The binder covered a face of β-strands on YALI0D11125p, a protein from Yarrowia, together with the target's N-terminal segment. This surface mixed exposed hydrophobic side chains with threonines, a few charges and backbone groups available for hydrogen bonding.

Target sequence: MSFPTTPRINSGLLGDFYGKTVRIIGKVESQDGEIVNLDANGPVKVKSDGSDYVVGHFYEVVGKVEGSDQIVGLTATDFGENINPEQVKKLVGYCQKFPSVFGEA

Starting nanobody, numbered sequentially rather than by an antibody scheme: QVQLQESGGGLVQAGDSLRLSCTTSGSSISKLRMGWFRQAPGEEREFGASIDGFGSTDYADSVKGRFTISRDNAKNTVYLQMNSLKAEDTAVYYCAAEDFQVYGPGESTVYWGQGTQVTVSS

A model of the two together, with the target as the first chain:
């Protein structure tokens, strides 16, 4: 019926998905040239797909895992600085085992 | 608006090969996941094969080893090479495109072609 699911993962799962296309939601901490440093319950380096990333904004990045800490970005969606709990529920599905993007303490 | 047009369908005999093409307009396939689905008479549409913007492919078990998906970004075209065709491969074949950046996080839109008939006679 539909395309195979593109899994949503965080930093801790990158090693399990080497060579696979994944979705990662996280907050942009910095950008150094073409490398974007994303916090997705841990560090993720995103090799830019040509998108402009804004530090402090949350993004969902679709990309290919190239290493234990890096993905090559295909596309990215900017959610801005203010993500509300309902939008997070839609993104990650609270029934799933993905760690919280917001880092609840 | 992404538009998809399939071609290359027809009537063939079991054991034959056939190559389908899907020409895409309205967006570059370099950022899309492209795929082929098929619908046999009286059945639901089923996944056949896909290829993403990085060239990574997936296949349904029923077609693995016989079908090969490929893409030519310069021609904005995706292909399905179908070898060793069987009567059970008879179906309407649909090209599809998944755009990951359509609306909202975690959402994507799938665009569909109109389909091309493949009929494999025994």
């Amino acid at each position: 019926m539909s395309f195979p699911t593109t899994p949503r993962i965080n930093s801790g799962l990158l090693g399990d998905f080497y060579g696979k296309t994944v979705r990662i939601i996280g907050k942009v901490e910095s950008q150094d040239g073409e490398i974007v440093n994303l916090d997705a319950n841990g560090p993720v380096k995103v090799k830019s797909d040509g998108s402009d990333y804004v530090v402090g904004h949350f993004y969902e990045v679709v990309g290919k895992v190239e290493g234990s800490d890096q993905i090559v970005g295909l596309t990215a969606t900017d959610f801005g600085e203010n993500i509300n709990p309902e939008q997070v529920k839609k993104l990650v599905g609270y029934c799933q085992k993905f760690p919280s993007v917001f880092g609840e303490a | 608006q992404v538009q998809l047009q399939e071609s290359g369908g027809g009537l063939v005999q079991a054991g034959d090969s056939l190559r389908l093409s899907c020409t895409t307009s309205g967006s570059s396939i370099s950022k899309l996941r492209m795929g082929w689905f098929r619908q046999a008479p009286g059945e639901e549409r089923e996944f056949g094969a896909s290829i993403d913007g990085f060239g990574s492919t997936d296949y349904a078990d029923s077609v693995k080893g016989r079908f090969t998906i490929s893409r030519d970004n310069a021609k904005n075209t995706v292909y399905l090479q179908m070898n060793s065709l069987k009567a059970e491969d008879t179906a309407v074949y649909y090209c599809a495109a998944e755009d990951f950046q359509v609306y909202g996080p975690g959402e994507s839109t799938v665009y569909w072609g109109q389909g091309t008939q493949v009929t494999v006679s025994s």

At the start, target F3 lay among binder R33, F37, S50, A96, E98 and V110. On the strands, the binder's F54 rested near target L74, and its F100 against target R23 and V62. Every structure and binding outcome here came from computation, with no experimental measurement behind it. A script made each candidate by editing the parent, meaning the best design so far.

## Candidate 1

The binder carrying R33Y + F100D was predicted to fall far short of the parent. It could not be placed confidently on the target. In the parent, CDR1's R33 lay against target F3 and hydrogen-bonded to T6 and the P4 backbone, while CDR3's F100 covered target R23 and V62. Tyrosine cannot reproduce arginine's bonding geometry and aspartate offers little nonpolar surface, so either edit could have been responsible.

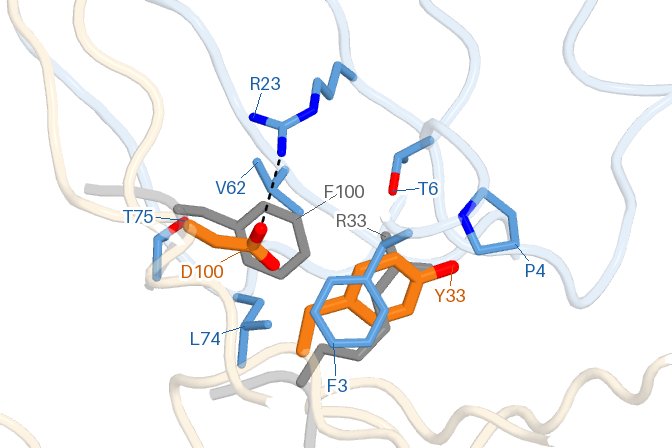
R33Y + F100D near target F3, P4, T6, R23 and V62, with old side chains gray, new ones orange and target residues blue. These views use one predicted model apiece and draw its polar contacts as dashes; some don't hold up in repeat predictions, and the text doesn't count them.

## Candidate 2

Predicted binding after F100P + E107Q remained comparable, and the parent stayed. In CDR3, proline kept the contact with target V62 but gave up R23, while position 107 went from grazing the target to having no lasting contact. Hydrogen bonds from binder R33 to target T6 and binder G106 to target R8 also disappeared. An aromatic ring at 100 appeared dispensable.

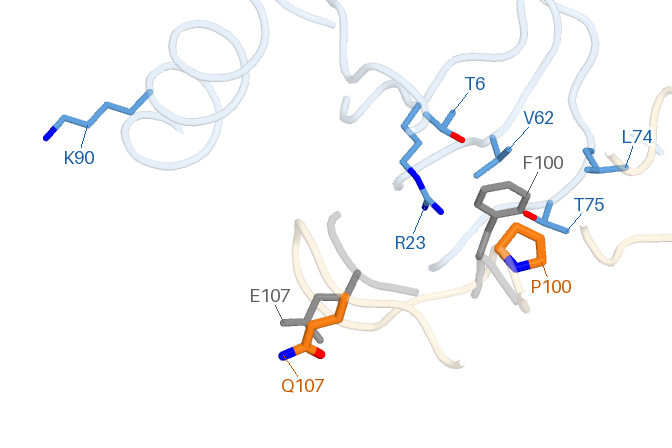
F100P + E107Q with target R23, V62 and K90.

## Candidate 3

Modelled with the target, F100W + G106Q seemed no different as a binder and was not kept. The larger tryptophan retained target R23 and V62, reached L74 and hydrogen-bonded to T6. Further along CDR3, position 106 lost its backbone bonds to target R8 and E60. Gains and losses may have cancelled.

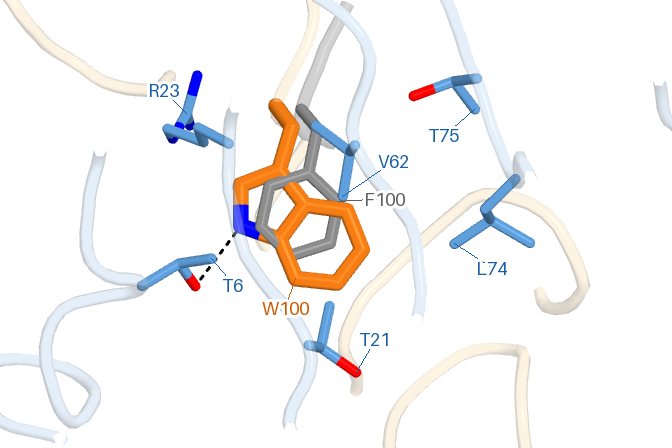
F100W among target T6, R23, V62 and L74.

## Candidate 4

With K31Y + F54Q, the binder's predicted hold loosened sharply, and no reliable complex emerged. CDR1's K31 had bonded to the backbone of target L74, and CDR2's F54 had spread across target G63, K64, V72 and L74. Polar glutamine probably suited that patch less than a flat hydrophobic ring did, although K31Y may have contributed.

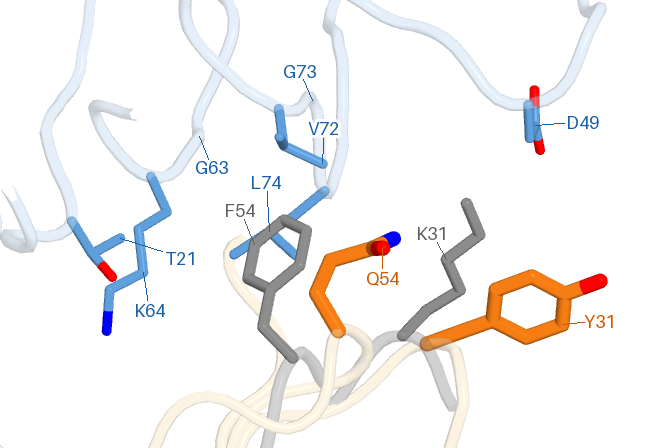
K31Y + F54Q beside target D49, G63, K64, V72 and L74.

## Candidate 5

Q101G + Y103R increased predicted affinity, and this candidate became the parent. The contacts at these CDR3 positions did not explain the gain. Q101 had leaned on target T75 and bonded to the A76 backbone, whereas glycine only brushed target T77. Neither residue at 103 engaged the target steadily. Glycine's flexibility may have let the loop settle differently, but the edits were not tested apart.

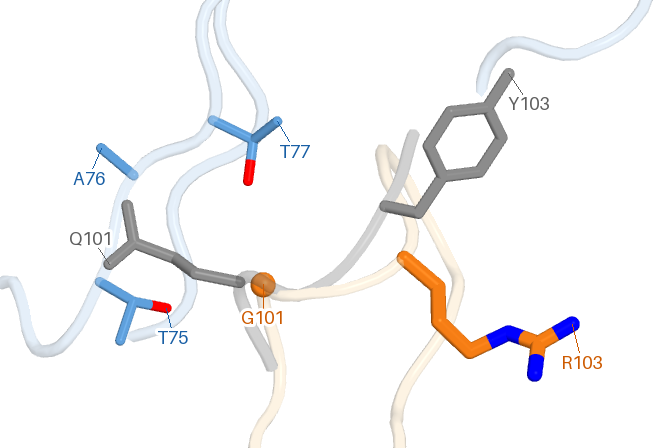
Q101G + Y103R near target T75, A76 and T77.

## Candidate 6

For predicted binding, K31L + S50V + F54T was severely detrimental, leaving the binder's position uncertain. In the new parent, K31 formed a salt bridge with target D49 and touched L74, while CDR2's S50 met target F3. Leucine removed the charge, valine added bulk beside F3, and threonine replaced the broad ring at 54. Any of these could have hurt.

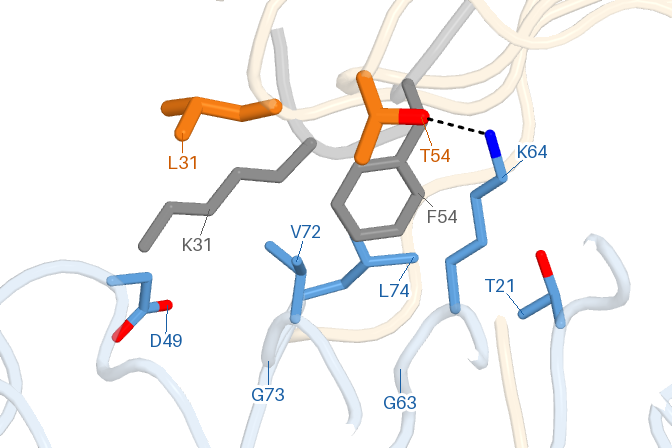
K31L + F54T with target D49, K64, V72 and L74.

## Candidate 7

The binder carrying D52Q + A97L + F100Y underperformed the parent in predicted binding. CDR2's D52 had hydrogen-bonded to target T21, and glutamine merely rested against it. Binder L97 skimmed target F3 as alanine had, and Y100 kept target R23 and V62 but lost T6. Target R23 also traded its bond with binder S108 for one with the E107 backbone. The missing T21 bond was a plausible cost.

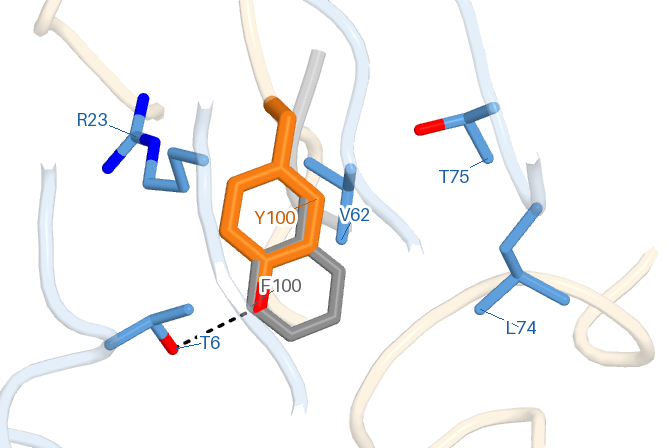
F100Y beside target T6, R23 and V62.

## Candidate 8

Computed binding after R33Q + G101A deteriorated greatly. Glutamine still lay against target F3 but lacked arginine's hydrogen bonds to T6 and the P4 backbone. Alanine at 101, like glycine, only grazed target T77. Elsewhere, binder K31 left target L74 and binder R45 met target M1. The likeliest reading was that position 33 needed arginine's reach and bonding as well as its packing, though G101A could have shared the blame.

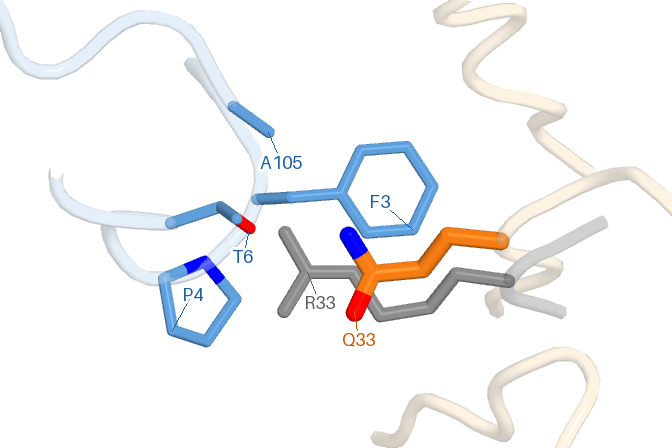
R33Q next to target F3, P4 and T6.

## Candidate 9

The modelled F100P + G101Q + G104T candidate seemed to bind about as well as the parent, which was retained. Proline touched target V62 and bonded to R23 through its backbone. The restored Q101 recovered target T75 and A76, and T104 made no stable contact. These gains may have offset the hydrogen bonds lost from binder R33, G106 and S108 to target T6, E60 and R23, respectively.

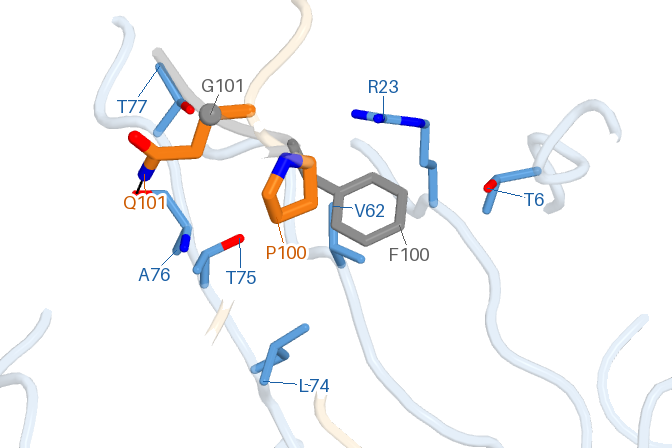
F100P + G101Q with target R23, V62, T75 and A76.

## Candidate 10

With D52E + F100V, the modelled grip became far weaker, and no dependable binding arrangement was found. Glutamate kept D52's charge but added a carbon, which may have spoiled the geometry of the bond to target T21. Short, branched valine may also have fitted poorly where F100 had spanned target T6, R23 and V62.

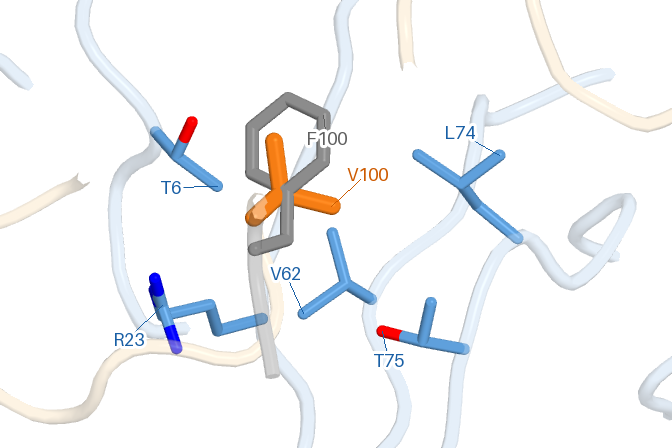
F100V near target T6, R23 and V62.

## Candidate 11

S56N + F100M raised the expected affinity, and both edits were carried forward. In CDR2, S56 had lacked a steady partner, while asparagine's longer amide side chain hydrogen-bonded to target T21 and the G19 backbone. Flexible methionine preserved the packing against target T6 and V62, and its backbone bonded to R23. Binder F54 also gained contact with target T21, while binder S108 lost its bond to R23. The new polar contacts offered an attractive explanation, but credit belonged to the pair.

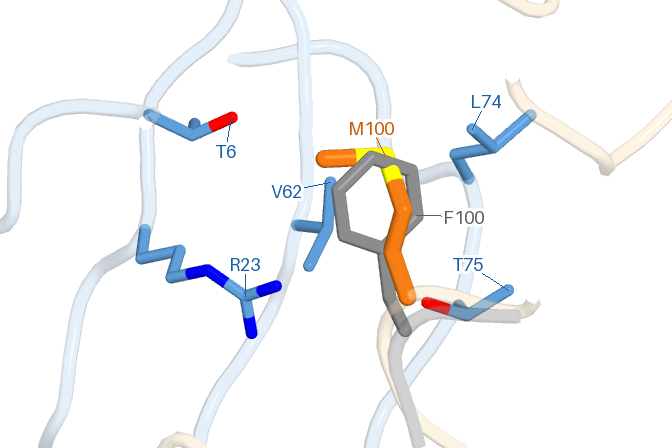
F100M among target T6, R23, V62 and L74.

## Candidate 12

G53A + M100P was neutral for predicted binding and was set aside. Alanine gave CDR2 a methyl group against target L74, where glycine had made no regular contact, but neighbouring F54 lost target V72. Proline kept target V62 and the backbone bond to R23 while dropping T6. The result looked like an even exchange of small contacts.

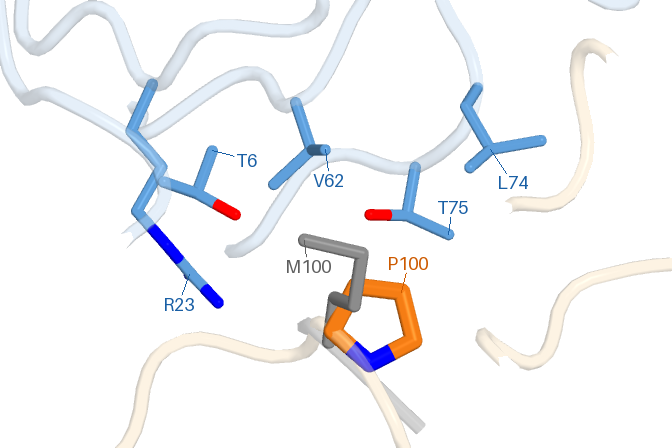
M100P beside target T6, R23 and V62.

## Candidate 13

The binder carrying G101S + G104R matched the parent in predicted binding and did not replace it. Position 101 exchanged a backbone hydrogen bond to target T77 for packing against T75. At 104, glycine had skirted target T77 and F79, and arginine only brushed F79. This part of CDR3 seemed to accept extra bulk without profiting from it.

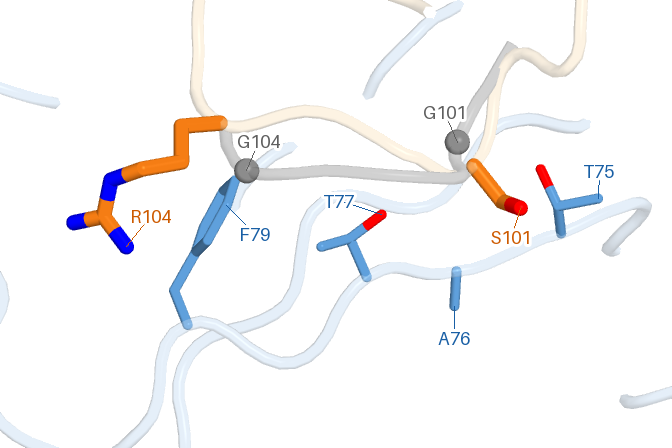
G101S + G104R along target T75, T77 and F79.

## Candidate 14

Predicted binding after G53A + G104R + S108D improved, making this the parent. Binder A53 again met target L74 as F54 lost target V72, and neither R104 nor D108 held a persistent contact. These contacts left the gain unexplained. Aspartate's charge might have suited nearby target R23, which S108 had grazed, but no salt bridge appeared. Although G53A and G104R had each featured in neutral candidates, they had different partners there, so S108D could not be singled out.

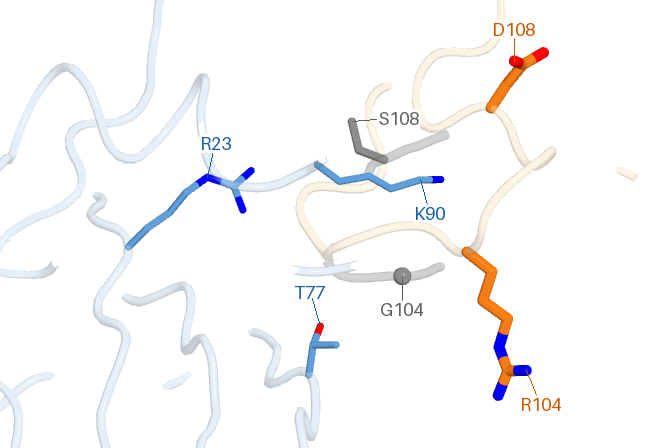
G104R + S108D with target R23, T77 and K90.

## Candidate 15

In the model, R33G + R104P seemed a far weaker binder, with no trustworthy placement. Glycine removed the side chain that had lain against target F3 and bonded to the P4 backbone. Binder R104 had no steady contact to lose, though proline could have distorted CDR3. Earlier results pointed more toward position 33.

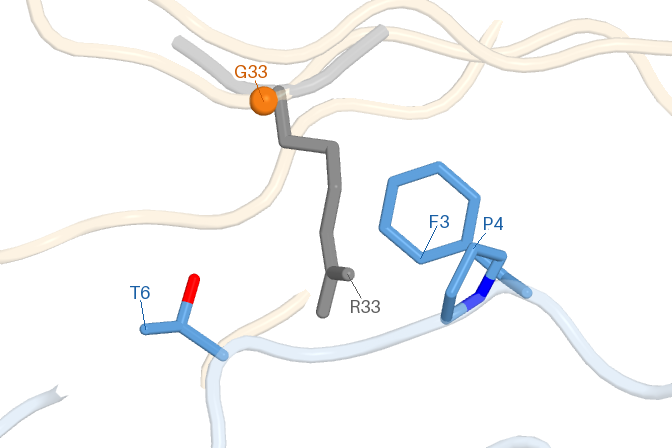
R33G beside target F3, P4 and T6.

## Candidate 16

With D52L + M100I, the expected hold slackened drastically, and the complex could not be modelled with confidence. Leucine resembles aspartate in shape, but its side chain cannot hydrogen-bond to target T21. Isoleucine branches close to the backbone and may have fitted against target T6 and V62 less easily than methionine.

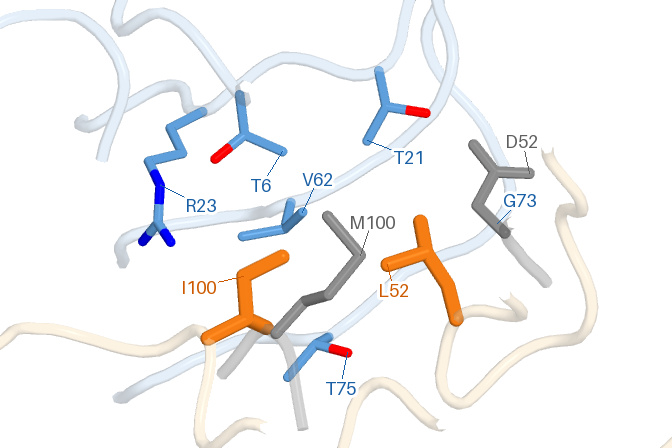
D52L + M100I near target T6, T21, R23 and V62.

## Candidate 17

G35P + A97Q lowered predicted affinity far below the parent's, and no convincing binding mode remained. G35 in CDR1 and A97 in CDR3 had both sat at the fringe of target F3. Their contacts were slight, so the damage may have been structural: proline can disrupt a strand, and glutamine could have crowded the residues surrounding F3.

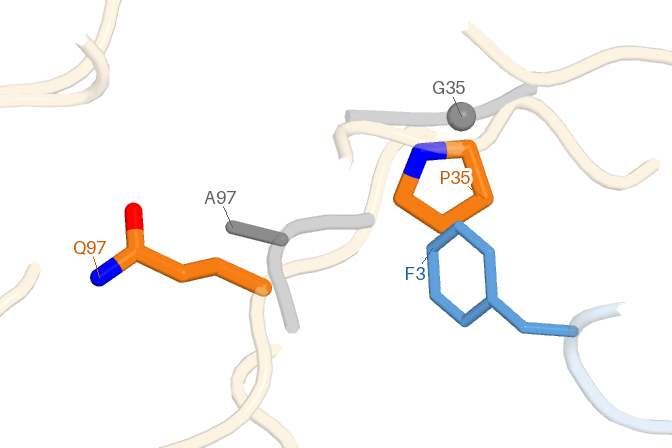
G35P + A97Q laid onto the parent's pose, beside target F3.

## Candidate 18

R33G + N56R was strongly detrimental to computed binding, and the binder found no well-defined position. R33's contacts with target F3 and P4 were again at stake, and a long, charged arginine replaced the asparagine that had bonded to the target G19 backbone. Because R33G had already accompanied a steep fall, this said little about N56R itself.

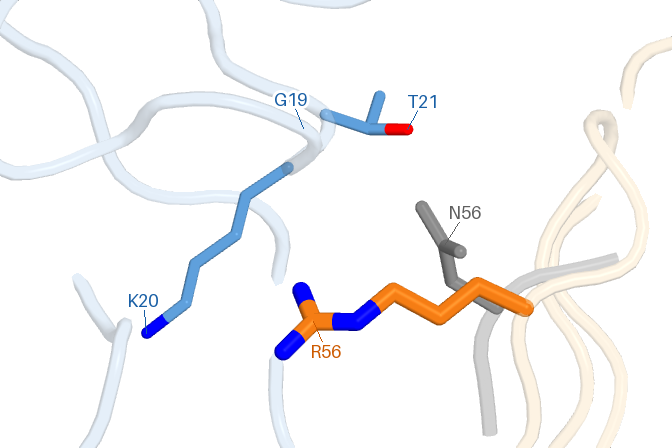
N56R next to target G19, K20 and T21.

## Candidate 19

The binder carrying S50G + F54W + N56D was predicted to trail the parent by a wide margin. Tryptophan covered target T21, G63, K64 and L74 just as phenylalanine had, and position 56 swapped its bond to target G19 for a salt bridge with K64. Meanwhile, glycine at 50 lost target F3, and binder D58 lost target P4. The new charge pair may have been poor compensation for looser packing around the target's N-terminus.

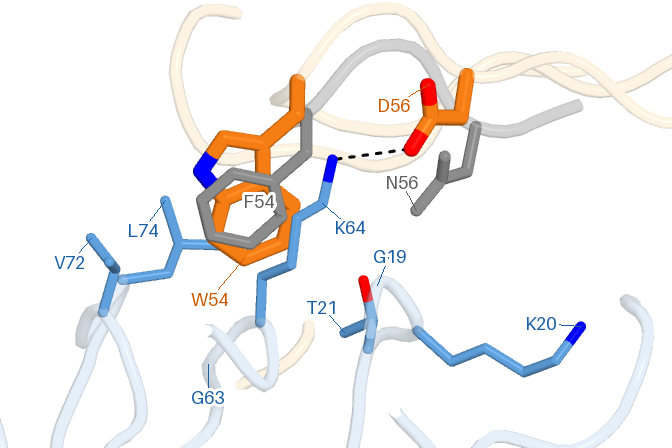
F54W + N56D among target G19, T21, K64 and L74.

## What the predictions favored

The best design was candidate 14, which carried G53A + S56N + F100M + Q101G + Y103R + G104R + S108D. It was predicted to bind far better than the starting nanobody, with moderate confidence in the modelled interface.

Final sequence: QVQLQESGGGLVQAGDSLRLSCTTSGSSISKLRMGWFRQAPGEEREFGASIDAFGNTDYADSVKGRFTISRDNAKNTVYLQMNSLKAEDTAVYYCAAEDMGVRRPGEDTVYWGQGTQVTVSS

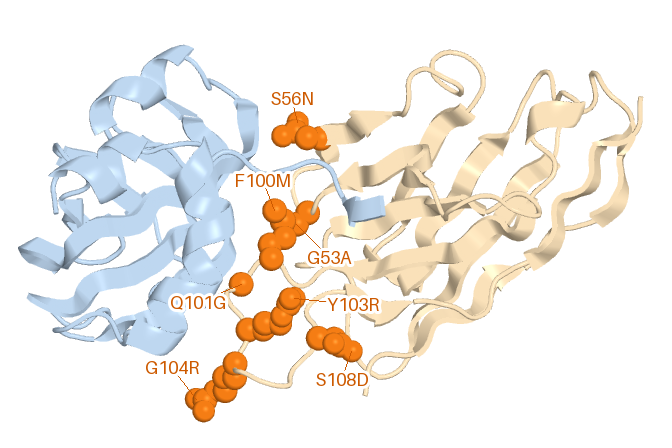
The whole final complex, with the target pale blue, the binder pale orange and side chains that differ from the start as orange spheres.

Edits always came in groups, so the preferences of single positions remained inferences. The predictions favored a binder that enclosed target F3 with R33, F37, S50, A96, E98 and V110, and supported target P4 with F47 and D58. Arginine at 33 supplied both packing and a hydrogen bond to the target backbone, and every candidate that replaced it fared far worse.

On the strands, the favored binder had a short hydrogen-bonding aspartate at 52 for target T21, a phenylalanine at 54 over target G63, K64 and L74, and a lysine at 31 opposite target D49. The best design added a small alanine at 53 against target L74 and an asparagine at 56 reaching the target G19 backbone. Position 100 suited a nonpolar side chain against target V62, with methionine, phenylalanine, tryptophan and proline all accommodated. Binder positions 101, 103, 104 and 108 left room for variation.

The predictions disfavored combinations that replaced binder R33 or D52, put a polar residue at 54 while removing K31, altered S50, or introduced proline or bulk at 35 and 97. They favored preserving the enclosure around target F3 and the CDR2 anchors while exploring the loops around them.